Tuning a nanobody against an ATP-binding cassette protein

The target was an ATP-binding cassette domain-containing protein from Microbacteriaceae.

Target sequence: MSLAPPIATLSAGRIDRAGRSILHDVGLTIPASSLTVVTGANGSGKSTLLLALAGLHPLSNGTLTIADGARRALVLQRSAVTDALPLTVANVVAMGRWFPSRQRDRRRDCLIIAESVSAVGLRGLEKASLSTLSGGQRQRALLAQGLAQRAEILLLDEPAASLDQDGNALLARCIERERARGVAVVLVTHDPVDGLNATQRLHVSAGHVARVA

Starting nanobody, numbered sequentially along the chain: EVQLVESGGGLVQPGGSLRLSCAASGVTFGIIIPGWFRQAPGKGREFVATHYDPGGRSRTNYADSVKGRFTISRDNAGNSVYLQMNSLRAEDTAVYYCLFTIAVSRHVLALINYWGQGTQVTVSS

Predicted starting complex, target first:
């Protein structure tokens, strides 16, 4: 049995907010090249768990250990990009290549942006304003922005919420492609998403996280 | 936690000028897209201006109604954004909101919008 080190480990994680416990004593390991699917009702703590894994919500107790040098891409369901902003698909996806101190490789960035747009089925719409897109197309643009980050961990908040069956199949293919490149994917969803080949399935209920497969 | 506070609003005569400021606190890494929106009574929020800089190529965009009169800028040393409003008209009367899309750490890139609470601008004789 190989004991490949996990890319992320949450040990005895606890989150309190306004004196209430939102997440209790959560243990979780995330292998590289894995898919972790997290289910739970709205208000269960599943999005809080995702934010904790992103390092955006401090732990009240416990530790989060991330493999040295690993970057995390977080794609929120209600991401900040509104159709009121004068941004094109290409503009949004290009944000995935933004880091303040990263040395620019414009050729590589252009190739990654183009690949990410194509992977989510938006080829030919690169210059389209987000305001002209359907909800499903906007969600796919946000997914492409996450893919363009080329992070080691990809954190997806309800990525299928605005997608039809064809969009769900596309999401599954994107996830498998990322896993083939060594990326660990964590997907949070209220409803099950068909076609996902999860490495582990977790359920969040009243702040408790349990493995269910 | 990230918080945005607008200031600089007030009452001004037509043709006058105001300078709005938006100060962000709790930002630990960087602001990707600062912007300004406004909401007139009985209307939805509308875009005013944004300063977009993906990968070091600064771009500014303005709503057609404010082009040539308004200028967005930002403080290189801090997390503040400004809107210089010249040649103000009655139609510019609104609550003005700043919006920041931010990177949250050197190891996490997320597109998270933060909105300010708004500052009133009134253009009246």
């Amino acid at each position: 049995m190989s004991l490949a080190p996990p890319i992320a480990t949450l040990s005895a994680g606890r989150i309190d907010r306004a004196g209430r416990s939102i997440l209790h004593d959560v243990g979780l390991t995330i292998p590289a090249s894995s898919l972790t699917v997290v289910t739970g009702a709205n208000g269960s703590g599943k999005s809080t768990l995702l934010l904790a894994l992103a390092g955006l919500h401090p732990l009240s107790n416990g530790t989060l250990t991330i493999a040295d040098g690993a970057r995390r891409a977080l794609v929120l369901q209600r991401s900040a990009v509104t159709d009121a902003l004068p941004l094109t698909v290409a503009n949004v996806v290009a944000m995935g290549r933004w880091f303040p101190s990263r040395q620019r490789d414009r050729r590589r960035d252009c190739l990654i942006i183009a690949e990410s747009v194509s992977a989510v089925g938006l080829r030919g719409l690169e210059k389209a304003s987000l305001s002209t897109l359907s909800g499903g197309q906007r969600q796919r643009a946000l997914l492409a922005q996450g893919l363009a980050q080329r992070a080691e961990i990809l954190l997806l908040d309800e990525p299928a919420a605005s997608l039809d069956q064809d969009g769900n199949a596309l999401l599954a293919r994107c996830i498998e492609r990322e896993r083939a490149r060594g990326v660990a994917v964590v997907l949070v969803t209220h409803d099950p998403v068909d076609g996902l080949n999860a490495t582990q399935r977790l359920h969040v209920s009243a702040g408790h996280v349990a493995r269910v497969a | 936690e990230v918080q945005l506070v607008e200031s600089g609003g007030g009452l001004v005569q037509p043709g006058g000028s105001l300078r709005l400021s938006c100060a962000a606190s709790g930002v630990t890494f960087g602001i990707i897209i600062p912007g300004w929106f406004r909401q007139a009574p009985g209307k939805g929020r509308e875009f005013v201006a944004t300063h977009y800089d993906p990968g070091g190529r600064s771009r500014t965009n303005y709503a057609d109604s404010v082009k040539g009169r308004f200028t967005i800028s930002r403080d290189n040393a801090g997390n503040s954004v400004y809107l210089q409003m010249n040649s103000l008209r009655a139609e510019d009367t609104a609550v003005y909101y700043c919006l920041f899309t931010i990177a949250v750490s050197r190891h996490v890139l997320a597109l998270i919008n933060y909105w300010g609470q708004g500052t009133q601008v009134t253009v009246s004789s």

Every structure and binding effect described here was predicted by computer rather than measured.

The first mutant changed the binder's Pro54 to Val in CDR2. The modelled interaction got stronger, making this the running best. Proline had only grazed the target's Trp98, whereas valine lay lightly against the target's Asn91 and Ala94. Such faint contacts explain little, though removing proline's ring may have let the loop settle differently.

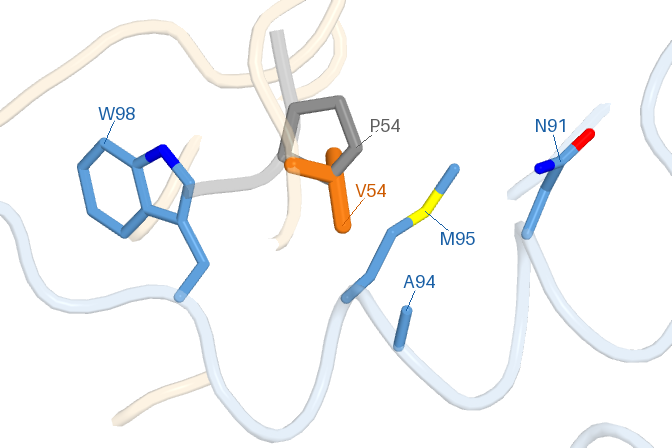
Pro54 to Val near the target's Asn91, Ala94 and Trp98, with the old side chain in gray, the new one in orange and target residues in blue. These views use one predicted model apiece and draw its polar contacts as dashes; the text follows the consensus of the predictions, so the two can differ.

Arg57 to Ile in CDR2 came paired with Ala103 to Pro in CDR3. Together they weakened the modelled interaction, and neither was kept. Isoleucine removed a positive charge near the target's Arg106 and met its Ala90 and Ala94, while binder position 103 stayed against the target's Trp98. Elsewhere, the backbone of the binder's Leu109 lost a hydrogen bond to the target's Gln149. Proline may have strained CDR3, but either mutation could have been responsible.

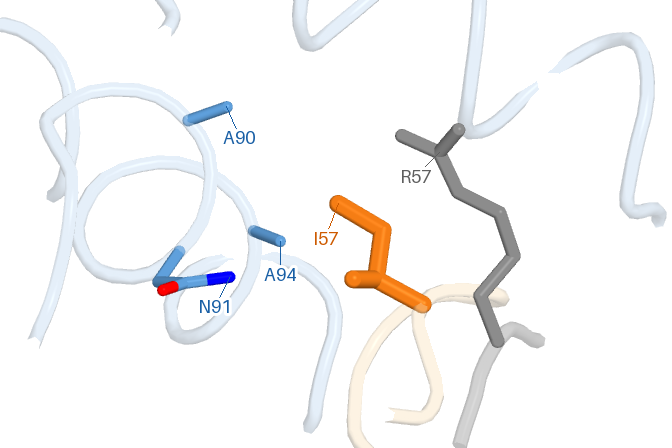
Arg57 to Ile beside the target's Ala90, Asn91 and Ala94, with the old binder laid onto the new pose.

With Ala110 to Leu in CDR3, the modelled interaction grew stronger, and the mutation was carried forward. Alanine had rested on the target's Leu74. Now the nanobody shifted, and both Leu110 and its neighbour Val108 met the target's Leu56. Covering that hydrophobic side chain plausibly outweighed the framework contacts lost in the move.

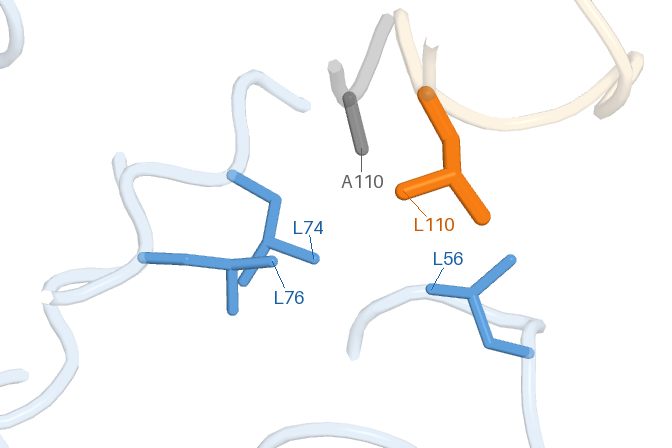
Ala110 to Leu with the target's Leu56, Leu74 and Leu76.

Changing Pro34 to Met in CDR1 strengthened the modelled interaction and gave a new running best. Neither residue made a lasting contact with the target, so the contacts offer no explanation. An effect on the nanobody's own fold is one possibility.

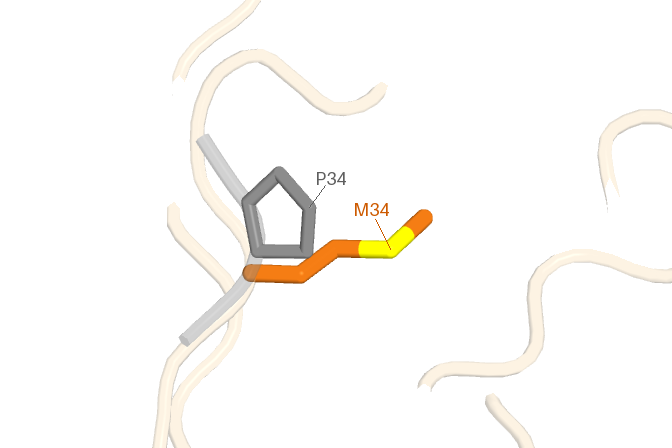
Pro34 to Met, with no target residue close enough to be drawn.

Thr50 to Ser in CDR2 left the modelled interaction about the same, so threonine stayed. Losing a methyl group removed only a marginal contact with the target's Leu85, which apparently contributed little.

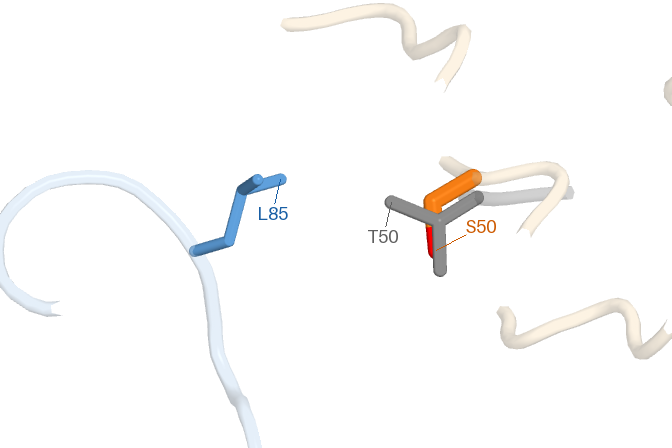
Thr50 to Ser near the target's Leu85.

The next mutant took Leu109 to Asp in CDR3. Its modelled interaction was far weaker, and it was discarded. Leucine had lain against the target's Trp98 and Gln149; aspartate kept Gln149 but traded Trp98 for Phe99. The binder's His107 also lost its hold on the target's Gly55 and Arg72. A carboxylate is costly to pull out of water, and it probably suited this largely hydrophobic patch poorly.

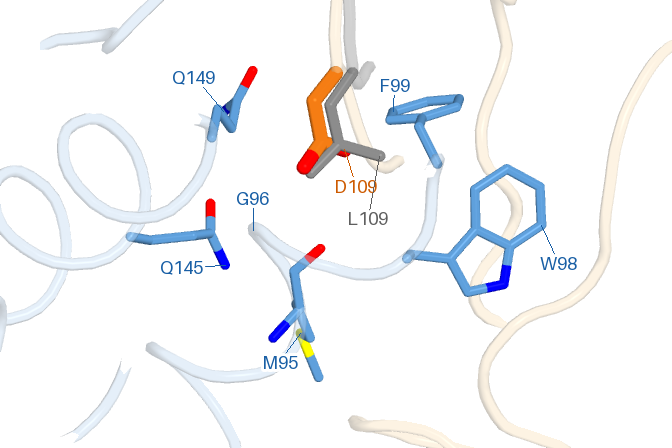
Leu109 to Asp among the target's Met95, Trp98, Phe99 and Gln149.

Phe29 to Ile in CDR1 and Asn113 to Ser in CDR3 were tried together. The modelled interaction got stronger, and both joined the running best. Isoleucine settled against the target's Trp98, which phenylalanine had only brushed. Asparagine had leaned on the target's Val81; serine kept that contact, added one with Thr82 and hydrogen bonded to the backbone of Thr82, while its own backbone bonded to that of the target's Ala80. The binder's Phe37, Leu99 and Leu111 gained contacts along the same target loop. A smaller residue may have let the chains draw closer, although the credit cannot be divided between the two mutations.

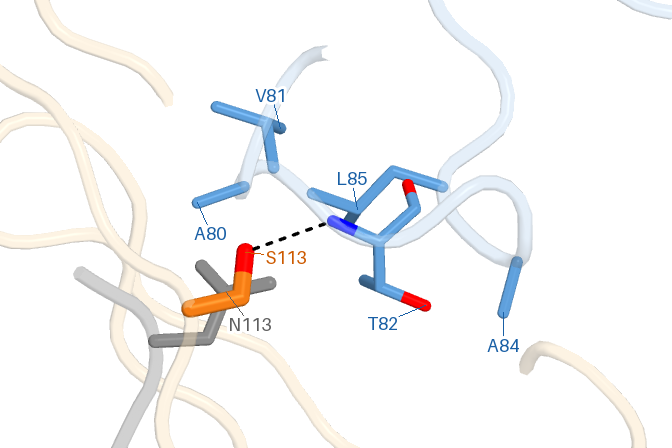
Asn113 to Ser alongside the target's Ala80, Val81 and Thr82.

A double mutant in CDR3, Leu109 to Ile with Ser113 to Tyr, made the modelled interaction much weaker and was dropped. Isoleucine kept the target's Trp98 but exchanged Gln149 for Met95. Tyrosine still hydrogen bonded to the target's Thr82 and reached Leu85, but gave up Val81 and the backbone bond to Ala80. The bulky ring may have pried the backbones apart, or isoleucine's branching may have fitted badly; neither was tested alone.

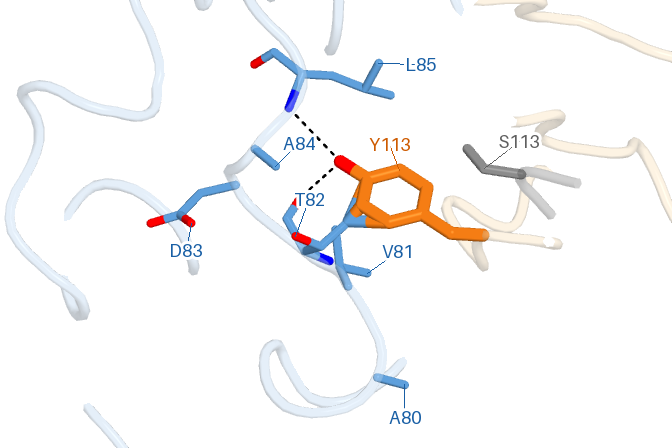
Ser113 to Tyr beside the target loop from Ala80 to Leu85.

After Tyr52 to Asn in CDR2, the modelled interaction was essentially unchanged, and the running best stood. Tyrosine had touched the target's Asn91 and Met95 and hydrogen bonded to the backbone of Asn91, while asparagine held no consistent contact. The binder's Val54 picked up Asn91, perhaps compensating, or tyrosine's contacts were simply worth less than they appeared.

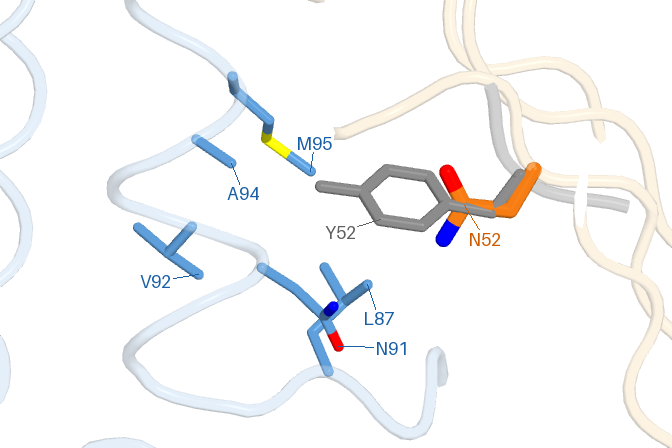
Tyr52 to Asn with the target's Leu87, Asn91 and Met95.

Gly30 to Leu in CDR1 weakened the modelled interaction sharply, so glycine was retained. Both residues merely skimmed the target's Trp98. However, the binder's Ile29 came off Trp98, and its Leu99 and Thr101 lost the target's Thr82 and Val81, respectively. Glycine allows backbone shapes that other residues resist, and the loop may have depended on one.

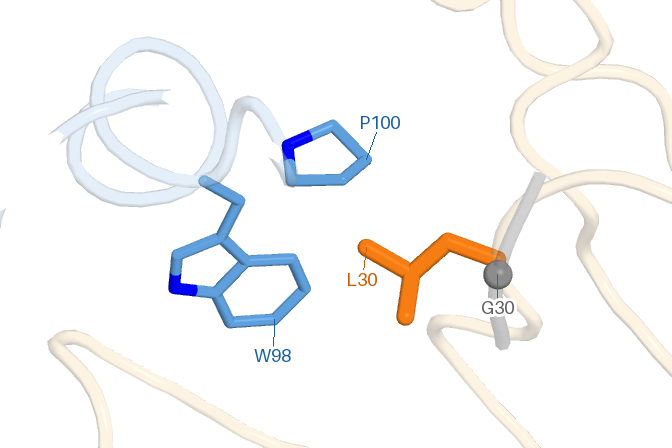
Gly30 to Leu near the target's Trp98 and Pro100.

Mutating His107 to Ile in CDR3 made no real difference to the modelled interaction, and histidine remained. Isoleucine preserved the contact with the target's Gly55 but lost the hydrogen bond to its Arg72, suggesting that this bond was dispensable.

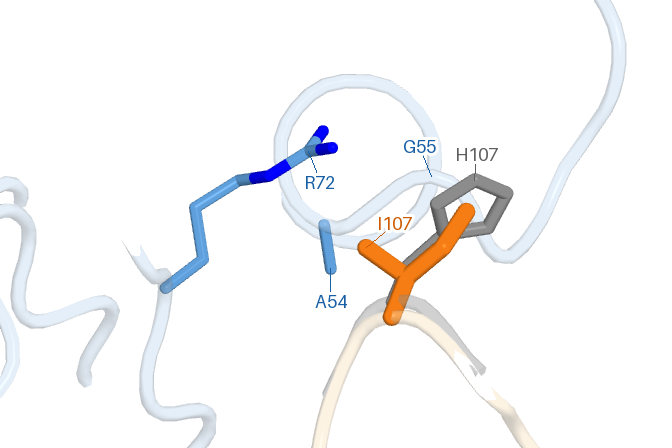
His107 to Ile beside the target's Ala54, Gly55 and Arg72.

With Ala103 to Gly in CDR3, the modelled interaction held steady, and the mutation was not adopted. Without alanine's methyl group, contact with the target's Trp98 became faint. The binder's Ile29 also left that ring, but its Leu111 moved onto it, which may have offset the losses.

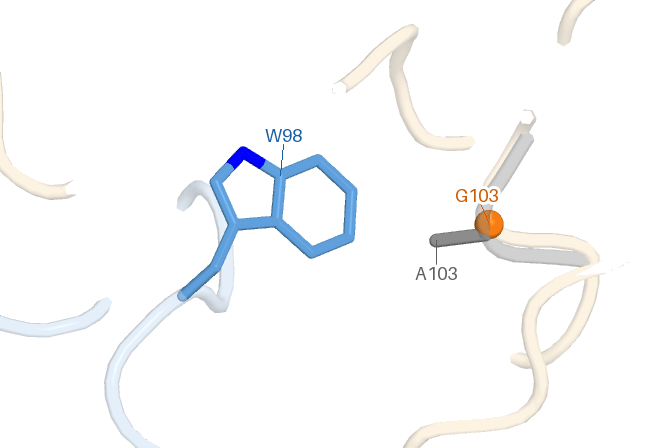
Ala103 to Gly next to the target's Trp98.

Ile112 to Gly, also in CDR3, gave a weaker modelled interaction and was set aside. Isoleucine had sat against the target's Ala80, which glycine hardly reached. Next door, the binder's Ser113 lost its backbone bond to Ala80 and its contact with Val81. The larger side chain probably both covered the target and steadied this stretch of CDR3.

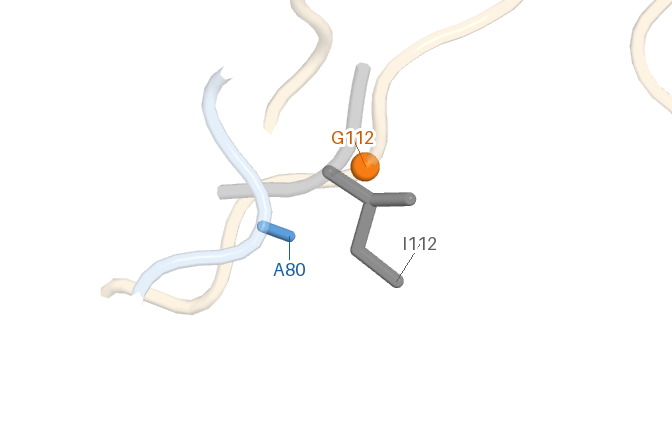
Ile112 to Gly by the target's Ala80.

Another mutant changed Tyr52 to Trp in CDR2. The modelled interaction stayed about level, and tyrosine was kept. The larger ring added the target's Leu87 to the contacts with Asn91 and Met95 but lacked tyrosine's hydrogen bond. Together with the asparagine result, this pointed to a tolerant position.

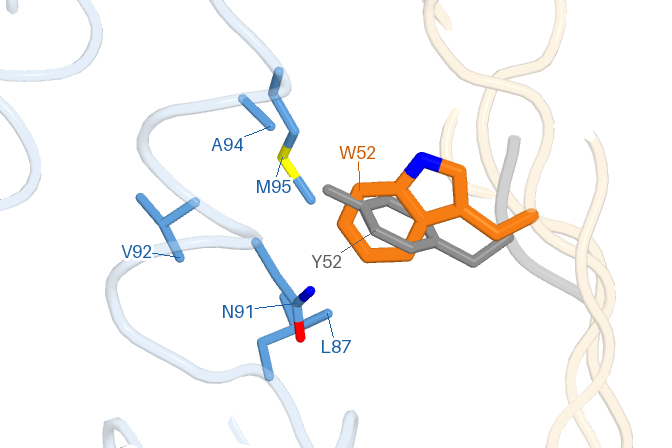
Tyr52 to Trp among the target's Leu87, Asn91 and Met95.

Shortening Ile33 to Val in CDR1 left the modelled interaction much as it was, and the running best did not change. Valine kept the target's Leu85 but no longer reached Leu87, apparently at little cost.

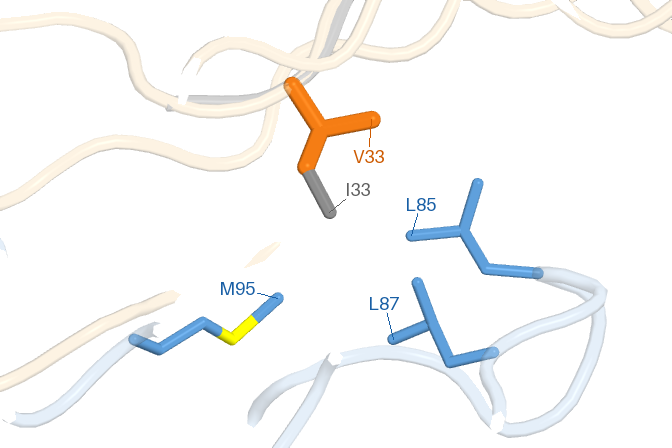
Ile33 to Val with the target's Leu85, Leu87 and Met95.

Ile29 to Val in CDR1 had no appreciable effect on the modelled interaction, so isoleucine stayed. Both branched side chains rested on the target's Trp98, and the smaller one seemed sufficient.

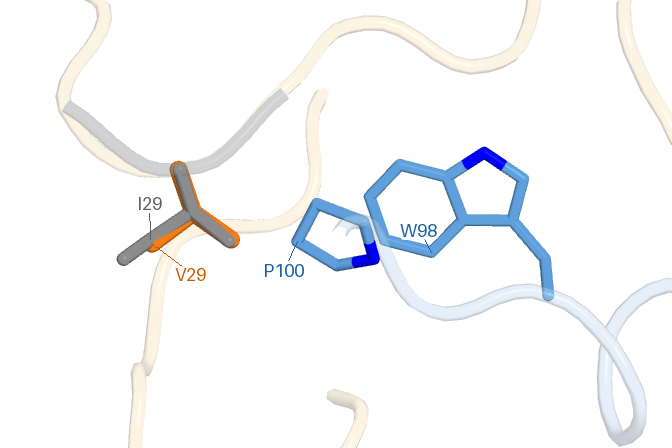
Ile29 to Val near the target's Trp98 and Pro100.

The best design overall combined Phe29 to Ile, Pro34 to Met, Pro54 to Val, Ala110 to Leu and Asn113 to Ser. Its modelled interaction was far stronger than the starting nanobody's, and its interface was predicted with confidence.

Final sequence: EVQLVESGGGLVQPGGSLRLSCAASGVTIGIIIMGWFRQAPGKGREFVATHYDVGGRSRTNYADSVKGRFTISRDNAGNSVYLQMNSLRAEDTAVYYCLFTIAVSRHVLLLISYWGQGTQVTVSS

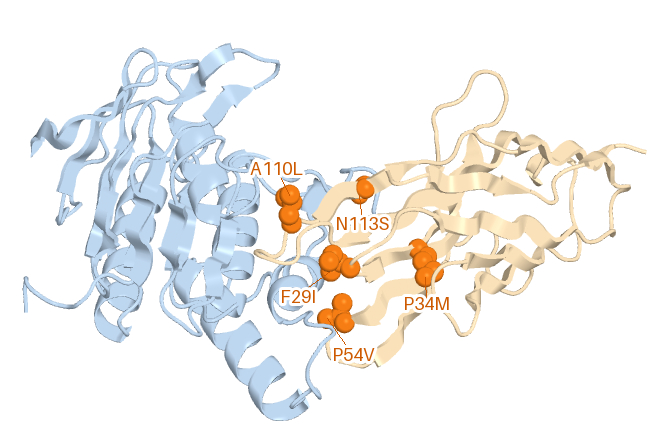
The whole final complex, with the target in pale blue, the binder in pale orange and the side chains that differ from the start as orange spheres.

Against this target, the predictions favored broad hydrophobic coverage and a close backbone fit, led by CDR3. The binder's Val108 and Leu110 covered the target's Leu56, while its Ile29, Ile32, Ala103 and Leu109 gathered around the target's Trp98. Along the target loop from Ala80 to Thr82, the favored arrangement was a substantial hydrophobic residue at binder position 112 beside a small hydrogen-bonding one at 113, though serine was never tested alone. The binder's framework aromatics Phe37, Phe47 and Trp115 extended that coverage as far as the target's Pro86.

In the binder, the predictions also preferred methionine at 34 and valine at 54 over proline, while tolerating the single mutations tried at 29, 33, 50, 52, 103 and 107. They argued against a negative charge at 109, a bulky replacement for Gly30 and removing the side chain at 112, as well as the pairings of Ile57 with Pro103 and Ile109 with Tyr113.